The binder covers a mostly helical surface of a DUF4148 domain-containing protein from Nostocales, where aromatic and aliphatic side chains lie among polar and charged ones. The 72-residue minibinder meets this surface with its first and third helices. Every structure and outcome here is computed, and none is measured.

Target sequence: MKTIYILPLVLAPVFLNPKIASAGEIYHRESSQQQRIFDGVREGQITPYQFHHLENREAAVNARRIHDLRRNGGFLTSQEQRHLNHDLNKISHEIHRSRENGRIY

Starting binder sequence: MSEKQKKFLKGLIEIKALVKEEHKKYSDEEIDERARKILEEIGIDEKDIESLMKLVKFLRENYRAKLEEKKQ

Here is the predicted structure of the unmutated complex.
Amino acid sequence: MKTIYILPLVLAPVFLNPKIASAGEIYHRESSQQQRIFDGVREGQITPYQFHHLENREAAVNARRIHDLRRNGGFLTSQEQRHLNHDLNKISHEIHRSRENGRIY
Amino acid sequence: MSEKQKKFLKGLIEIKALVKEEHKKYSDEEIDERARKILEEIGIDEKDIESLMKLVKFLRENYRAKLEEKKQ
Repeated sequence: MKTIYILPLVLAPVFLNPKIASAGEIYHRESSQQQRIFDGVREGQITPYQFHHLENREAAVNARRIHDLRRNGGFLTSQEQRHLNHDLNKISHEIHRSRENGRIY
Repeated sequence: MSEKQKKFLKGLIEIKALVKEEHKKYSDEEIDERARKILEEIGIDEKDIESLMKLVKFLRENYRAKLEEKKQ
């Protein structure tokens, strides 16, 4: 039975260092937003022009996350996490607006 | 959905699958070349190919980061 592998391995690192847990949260948000962008394209709500803009912004956030993690040896500072989350919030609003505008028409 | 939008969506689906299947077996350059070829064969405009190739690079970088994280 592999249930023990799932629970201890997933939870232990994040509880030992909150900054490692926050880095995983940023990655999770990026992945979720990529799915929302994909869904918008699939549903005809996001045009190729909007896709290009959104993907550029996602790539910039991801490049910043990787740079910050590399600089810090595997974690994000509180300031870095706030900055990345702020940018992700802006992208989230742009995804929502792009999909909403595509629905109106 | 317009024909342009349908081609774009087809390309998007195919490159996502390609990177998922091939990131362990092929170099970054090989993945990019194979992805671009697929997009060209679908008939996607060069400007749209450029945006989809940015996603290809994002995806392969993320898969590689997951592999390194797993080793550590």

Each round is compared with the baseline, the best design up to that point, which is initially the starting binder.

Round 1 edits F to E at position 8 and L to I at position 52. Binder F8 rests on target V41, P48 and F51, and binder L52 also touches F51. The short version: likely much worse binding. The variant has no reliable docked structure. A charge in place of a ring on this nonpolar patch is a plausible cause, but the edits are not tested separately.

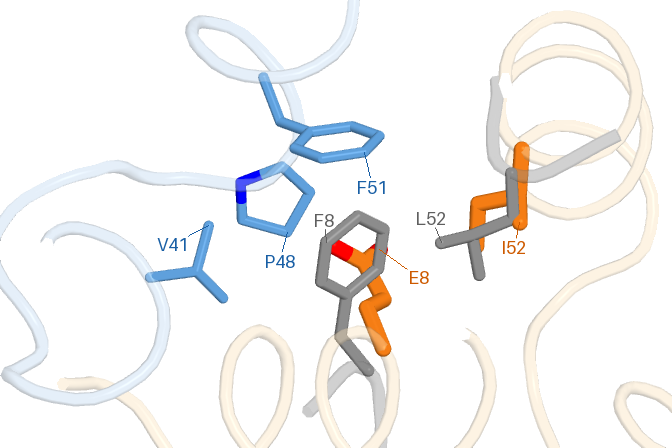
F to E at position 8 and L to I at position 52, overlaid on the baseline pose near target V41, P48 and F51, with old side chains gray, new ones orange and target residues blue. These views use one predicted model apiece and draw its polar contacts as dashes; the text counts only contacts that most of the models share.

Round 2 edits A to L at position 65, where the alanine has no consistent target contact. This edit is predicted to favor binding. The leucine grazes target R65 and I66, while binder E61 gains packing on I66 and binder N62 a hydrogen bond to R65. The larger nonpolar side chain probably helps seat this end of the third helix. The variant becomes the baseline.

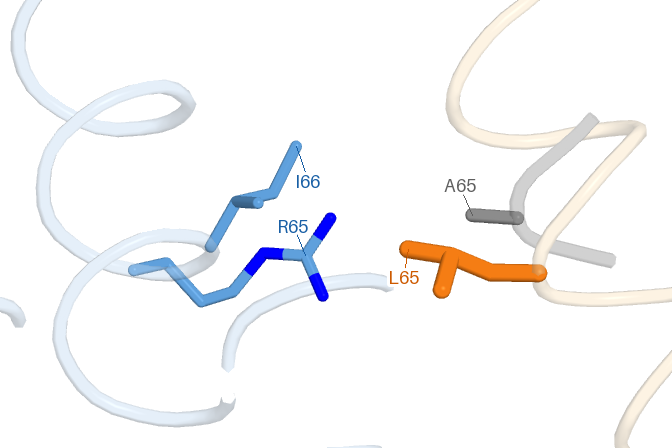
A to L at position 65, with target R65 and I66.

Round 3 edits S to N at position 51 and F to M at position 58. Binder S51 touches target F51 and H52, hydrogen bonding to the latter, and binder F58 lies against target E30, Q34 and N62. Modeling suggests that the binder roughly retains its affinity. The asparagine packs on H52 and the methionine on target A59 and N62. Binder D48 gains a hydrogen bond to H52 and binder E61 a salt bridge to target R70, while binder K54 loses packing on target N56. Gains and losses may cancel, and the baseline is unchanged.

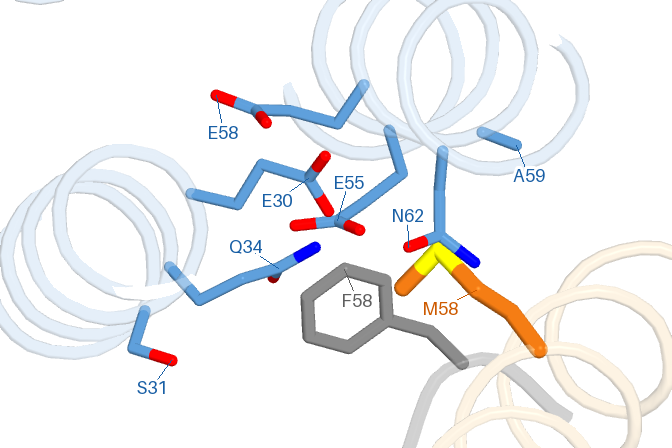
F to M at position 58, with target residues including E30, Q34, A59 and N62.

Round 4 edits L to E at position 52 and E to A at position 61. Binder L52 contacts target F51, and binder E61 hydrogen bonds to target N62 and touches I66. Against the baseline, the variant loses heavily on predicted affinity. It docks differently, with the new glutamate against target Y5 and salt bridged to R42, and the alanine making no lasting contact. A charge beside F51 may destabilize the original pose, though either edit could be responsible.

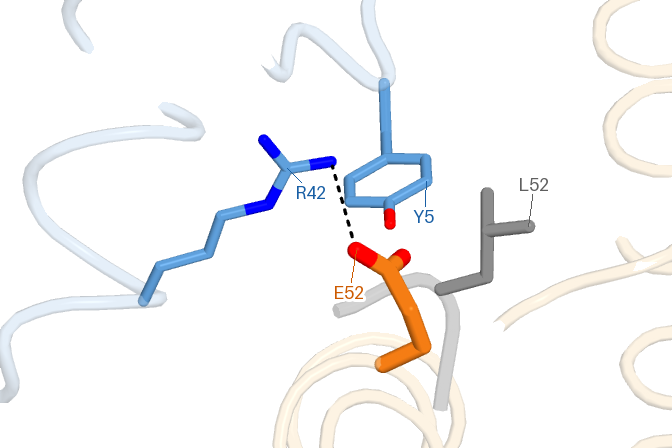
L to E at position 52, with the earlier binder overlaid on the variant's pose near target Y5 and R42.

Round 5 edits L to F at position 52 and L to M at position 65. These leucines respectively pack on target F51 and brush target R65 and I66. In short, binding is likely much worse. The phenylalanine only skims F51, the methionine lies on target Y27, and binder E61 no longer packs on I66. Both replacements are nonpolar, which suggests that shape matters at one or both sites.

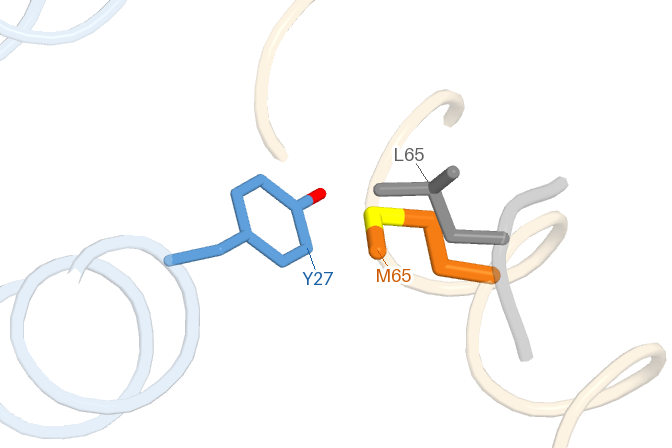
L to M at position 65, with the earlier binder overlaid on the variant's pose near target Y27.

Round 6 edits L to A at position 12 and E to Q at position 61. Binder L12 sits among target F38, V41 and F51, while binder E61 contacts target N62 and I66. Together these interface edits are predicted to strongly disfavor binding. The alanine reaches only F38. The glutamine keeps the hydrogen bond to N62 but leaves I66, and binder K16 gains a hydrogen bond to target Q35. A gap in the hydrophobic cluster is a likely cause, although neither edit is isolated.

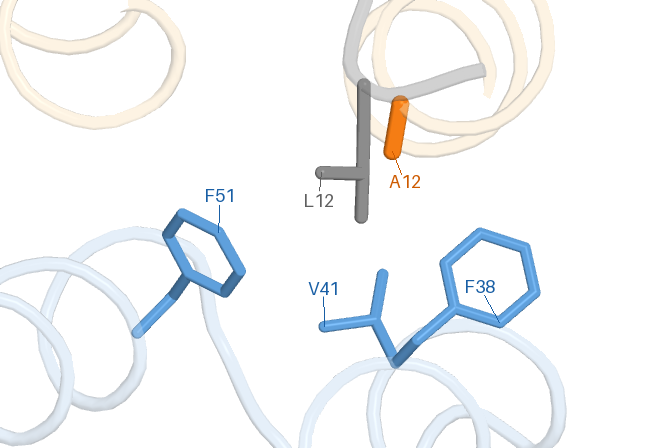
L to A at position 12, with target F38, V41 and F51.

Round 7 edits L to E at position 55 and F to Y at position 58. Binder L55 packs against target F51 and E55, and binder F58 against target E30, Q34 and N62. Modeling suggests a large loss of affinity, and it yields no dependable pose. The new carboxylate would face an aromatic ring and a like charge, which is probably costly. The contribution of the tyrosine hydroxyl is unresolved.

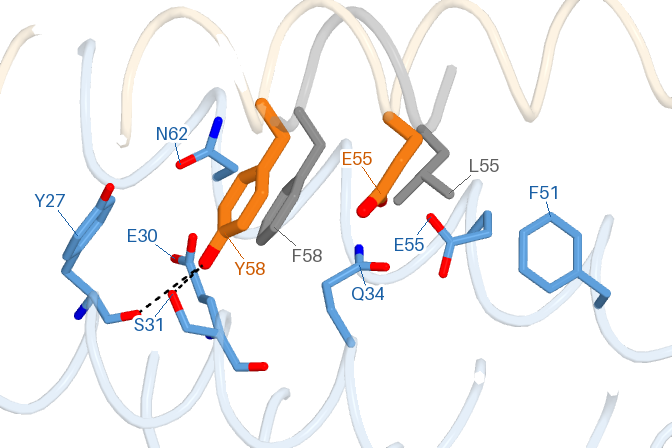
L to E at position 55 and F to Y at position 58, with target residues including E30, Q34, F51, E55 and N62.

Round 8 edits L to G at position 59 and E to D at position 61. Binder L59 has no persistent target contact, whereas binder E61 hydrogen bonds to target N62 and packs on I66. The variant beats the baseline on predicted affinity. The glycine also stays clear of the target, and the shorter aspartate only grazes N62 and I66. On the first helix, binder Q5 gains a hydrogen bond to the backbone of target V41. The local contacts do not explain the gain, which may reflect a small adjustment in how the helices sit. Both edits enter the baseline.

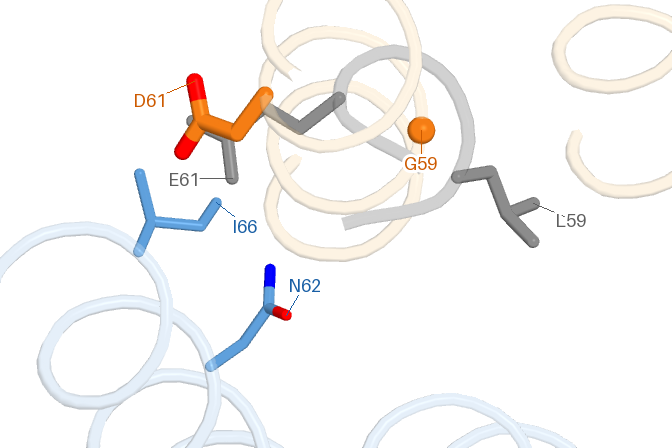
L to G at position 59 and E to D at position 61, with target N62 and I66.

Round 9 edits K to P at position 54, where the lysine packs on and hydrogen bonds to target N56. The short version: likely worse binding. The proline touches target E55 and N56 without that bond. Binder S51 gains a hydrogen bond to the backbone of target P48, but binder Q5 loses its bond to the I46 backbone and binder L9 leaves V41. Proline lacks a backbone NH and may distort the third helix. The edit is dropped.

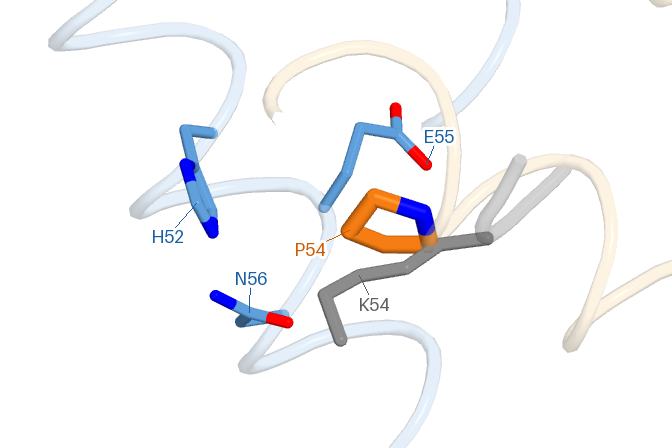
K to P at position 54, with target H52, E55 and N56.

Round 10 edits K to R at position 54, replacing the same partner of target N56. This edit has a roughly neutral predicted influence on binding. The arginine makes only light contact with target H52 and N56. The lysine's hydrogen bond thus appears dispensable, which points to backbone geometry as the cost of proline. The baseline keeps lysine.

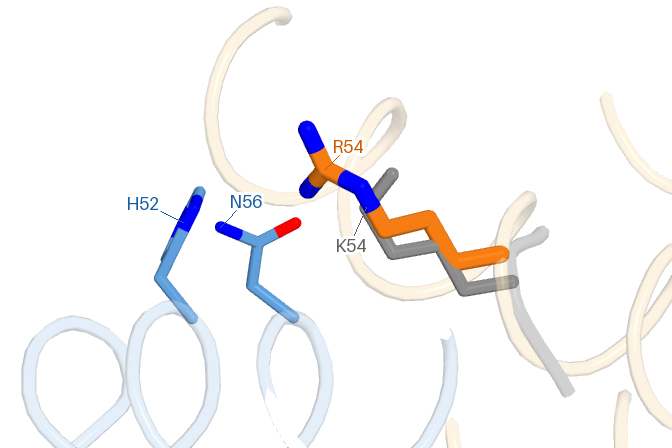
K to R at position 54, with target H52 and N56.

Round 11 edits L to M at position 12 and K to Q at position 66. Binder L12 packs on target F38, V41 and F51, while binder K66 has no stable contact in this baseline. Modeling suggests that the binder loses much of its affinity, and no pose is well defined. Position 12 is the likelier cause given its contacts, but this pair alone cannot establish that.

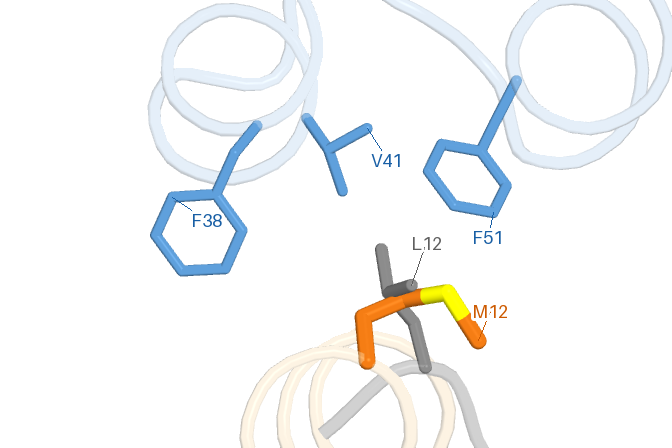
L to M at position 12, with target F38, V41 and F51.

Round 12 edits L to M at position 12 alone, again within the cluster of target F38, V41 and F51. Against the baseline, the variant loses by a wide margin on predicted affinity, with no reliable pose. This edit is therefore sufficient for a large loss. Methionine is hydrophobic but longer, unbranched and more flexible. Together with the alanine variant, this suggests a site that fits leucine's size and shape closely.

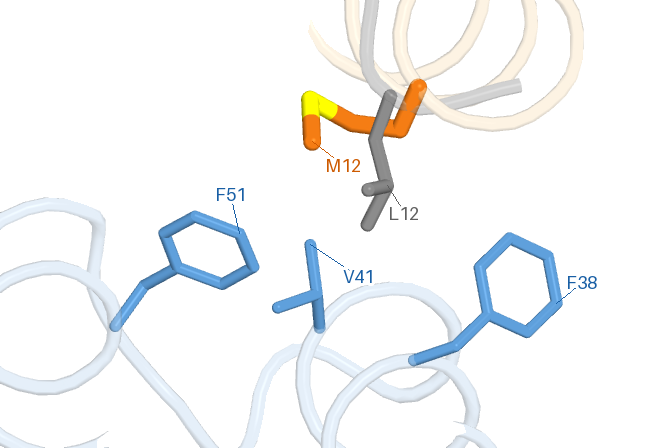
L to M at position 12, overlaid on the baseline pose near target F38, V41 and F51.

Round 13 edits Q to M at position 5 and L to M at position 12. Binder Q5 hydrogen bonds to the backbone of target V41 and I46, beside the cluster that holds binder L12. In brief, binding is likely far worse, and the docking is uncertain. Methionine cannot reproduce the glutamine's bonds, but the position 12 edit masks any separate effect.

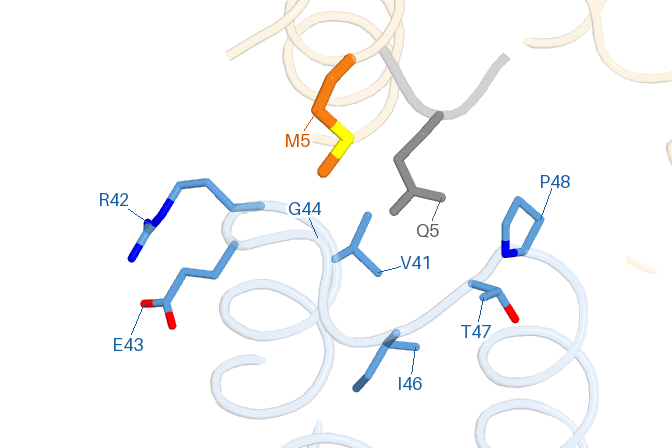
Q to M at position 5, overlaid on the baseline pose near target residues including V41, I46 and P48.

Round 14 edits L to M at position 12 and Y to F at position 26. The leucine occupies the same target cluster, and binder Y26 lies in a loop without steady target contact. The pair is predicted to strongly disfavor binding. No credible pose emerges, so removing the loop hydroxyl does not appear to offset the methionine.

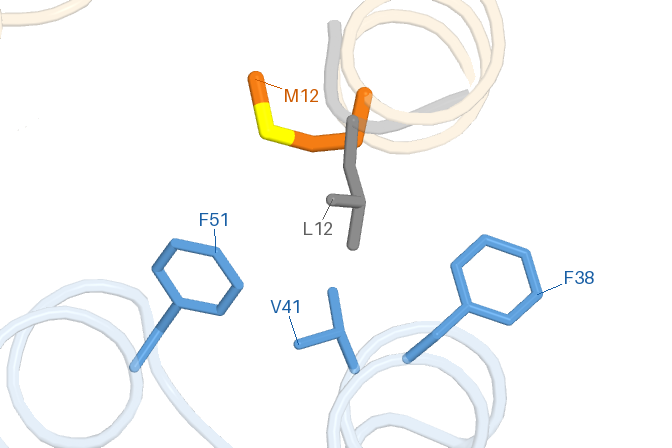
L to M at position 12, overlaid on the baseline pose beside target F38, V41 and F51.

Round 15 edits L to M at position 12 and S to G at position 51. Binder L12 contacts target F38, V41 and F51, and binder S51 rests on target H52. Modeling suggests a steep loss of affinity, again without a settled pose. The methionine could account for this alone, so the round reveals little about glycine.

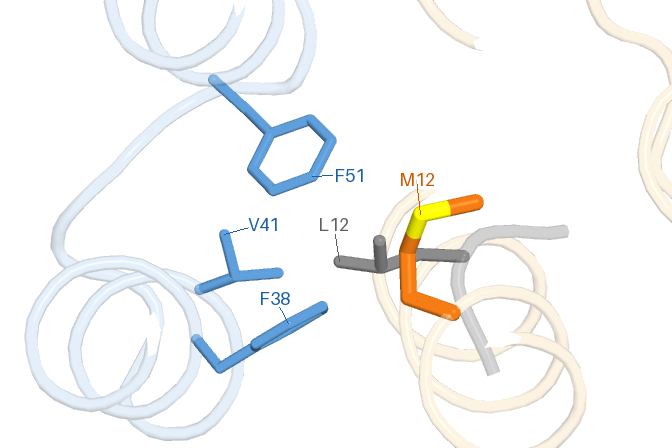
L to M at position 12, with target F38, V41 and F51.

Round 16 edits only S to G at position 51, removing the side chain that touches target H52. Against the baseline, the variant falls far behind on predicted affinity. The pose shifts, and the glycine merely grazes target A59. Binder Q5, N62 and E68 lose their polar links to target V41, R65 and R70, respectively, despite new packing on target P48 and S31. Since asparagine is tolerated in round 3, this site may need a side chain against H52, or a stiffer helix than glycine provides.

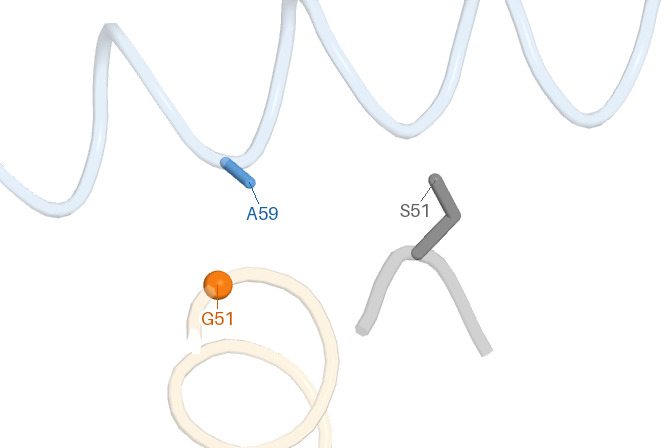
S to G at position 51, with the earlier binder overlaid on the variant's pose near target A59.

Round 17 edits L to T at position 55, where the leucine packs on target F51 and E55. The short version: likely much worse binding. The threonine still touches F51 and hydrogen bonds to E55, but binder Q5 loses its backbone bonds and binder K54 its packing on target N56. New packing on target E58 and Y27 does not compensate. Consistent with round 7, this position appears to need nonpolar bulk more than a polar partner for target E55.

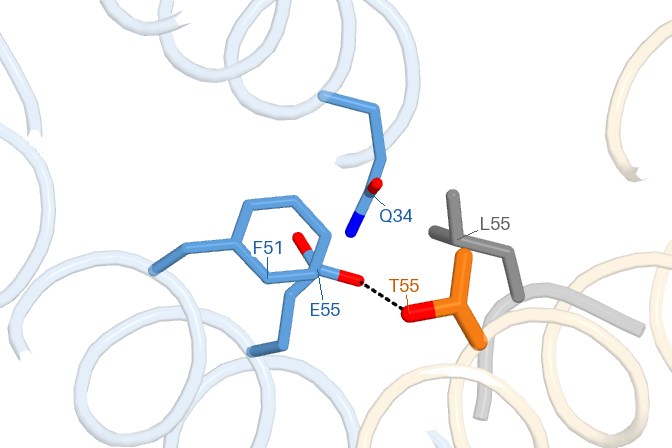
L to T at position 55, with target Q34, F51 and E55.

Round 18 edits Q to E at position 5, where the glutamine hydrogen bonds to the backbone of target V41 and I46. This edit is predicted to strongly disfavor binding. The glutamate instead packs on target P48 and forms a salt bridge with R103. A carboxylate cannot donate hydrogen bonds to backbone carbonyls as an amide can, which probably explains the loss.

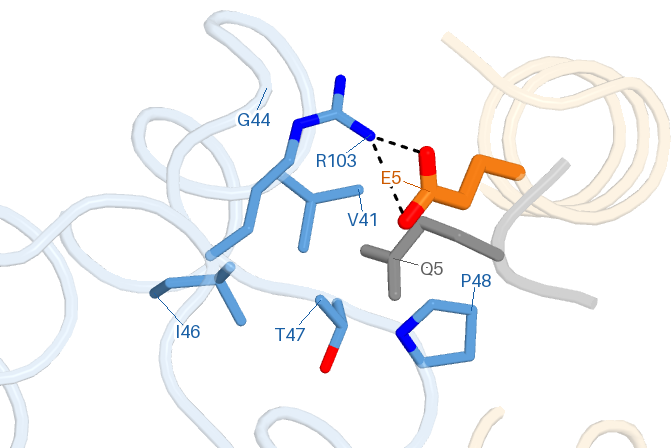
Q to E at position 5, with target residues including V41, I46, P48 and R103.

The best design overall is the round 8 variant, carrying A to L at position 65, L to G at position 59 and E to D at position 61. Its predicted binding is far better than the starting binder's, and its interface is modeled with confidence.

Final binder sequence: MSEKQKKFLKGLIEIKALVKEEHKKYSDEEIDERARKILEEIGIDEKDIESLMKLVKFGRDNYRLKLEEKKQ

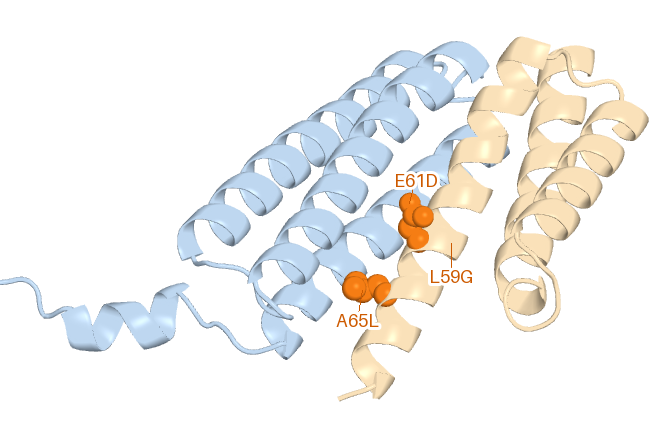
The final complex, with the target pale blue, the binder pale orange and side chains that differ from the start as orange spheres.

The predictions favor a binder that closely covers target F38, V41, P48 and F51 with nonpolar side chains. Leucines at binder positions 12 and 55 have the clearest support. Binder F8 and L52, edited only in pairs, add to this packing, as do the untested L9, I13 and K16. Around this core, the models favor an amide at binder position 5 for the target backbone, a small polar residue at 51 against target H52, and lysine or arginine at 54 near target N56. Farther along, they favor leucine at 65 against target I66 and the combination of glycine at 59 with aspartate at 61, with binder N62 and E68 pairing with target R65 and R70. They disfavor methionine at binder position 12, threonine at 55, glutamate at 5, glycine at 51 and proline at 54. With less certainty, they also disfavor acidic residues at 8, 52 and 55, facing target F51.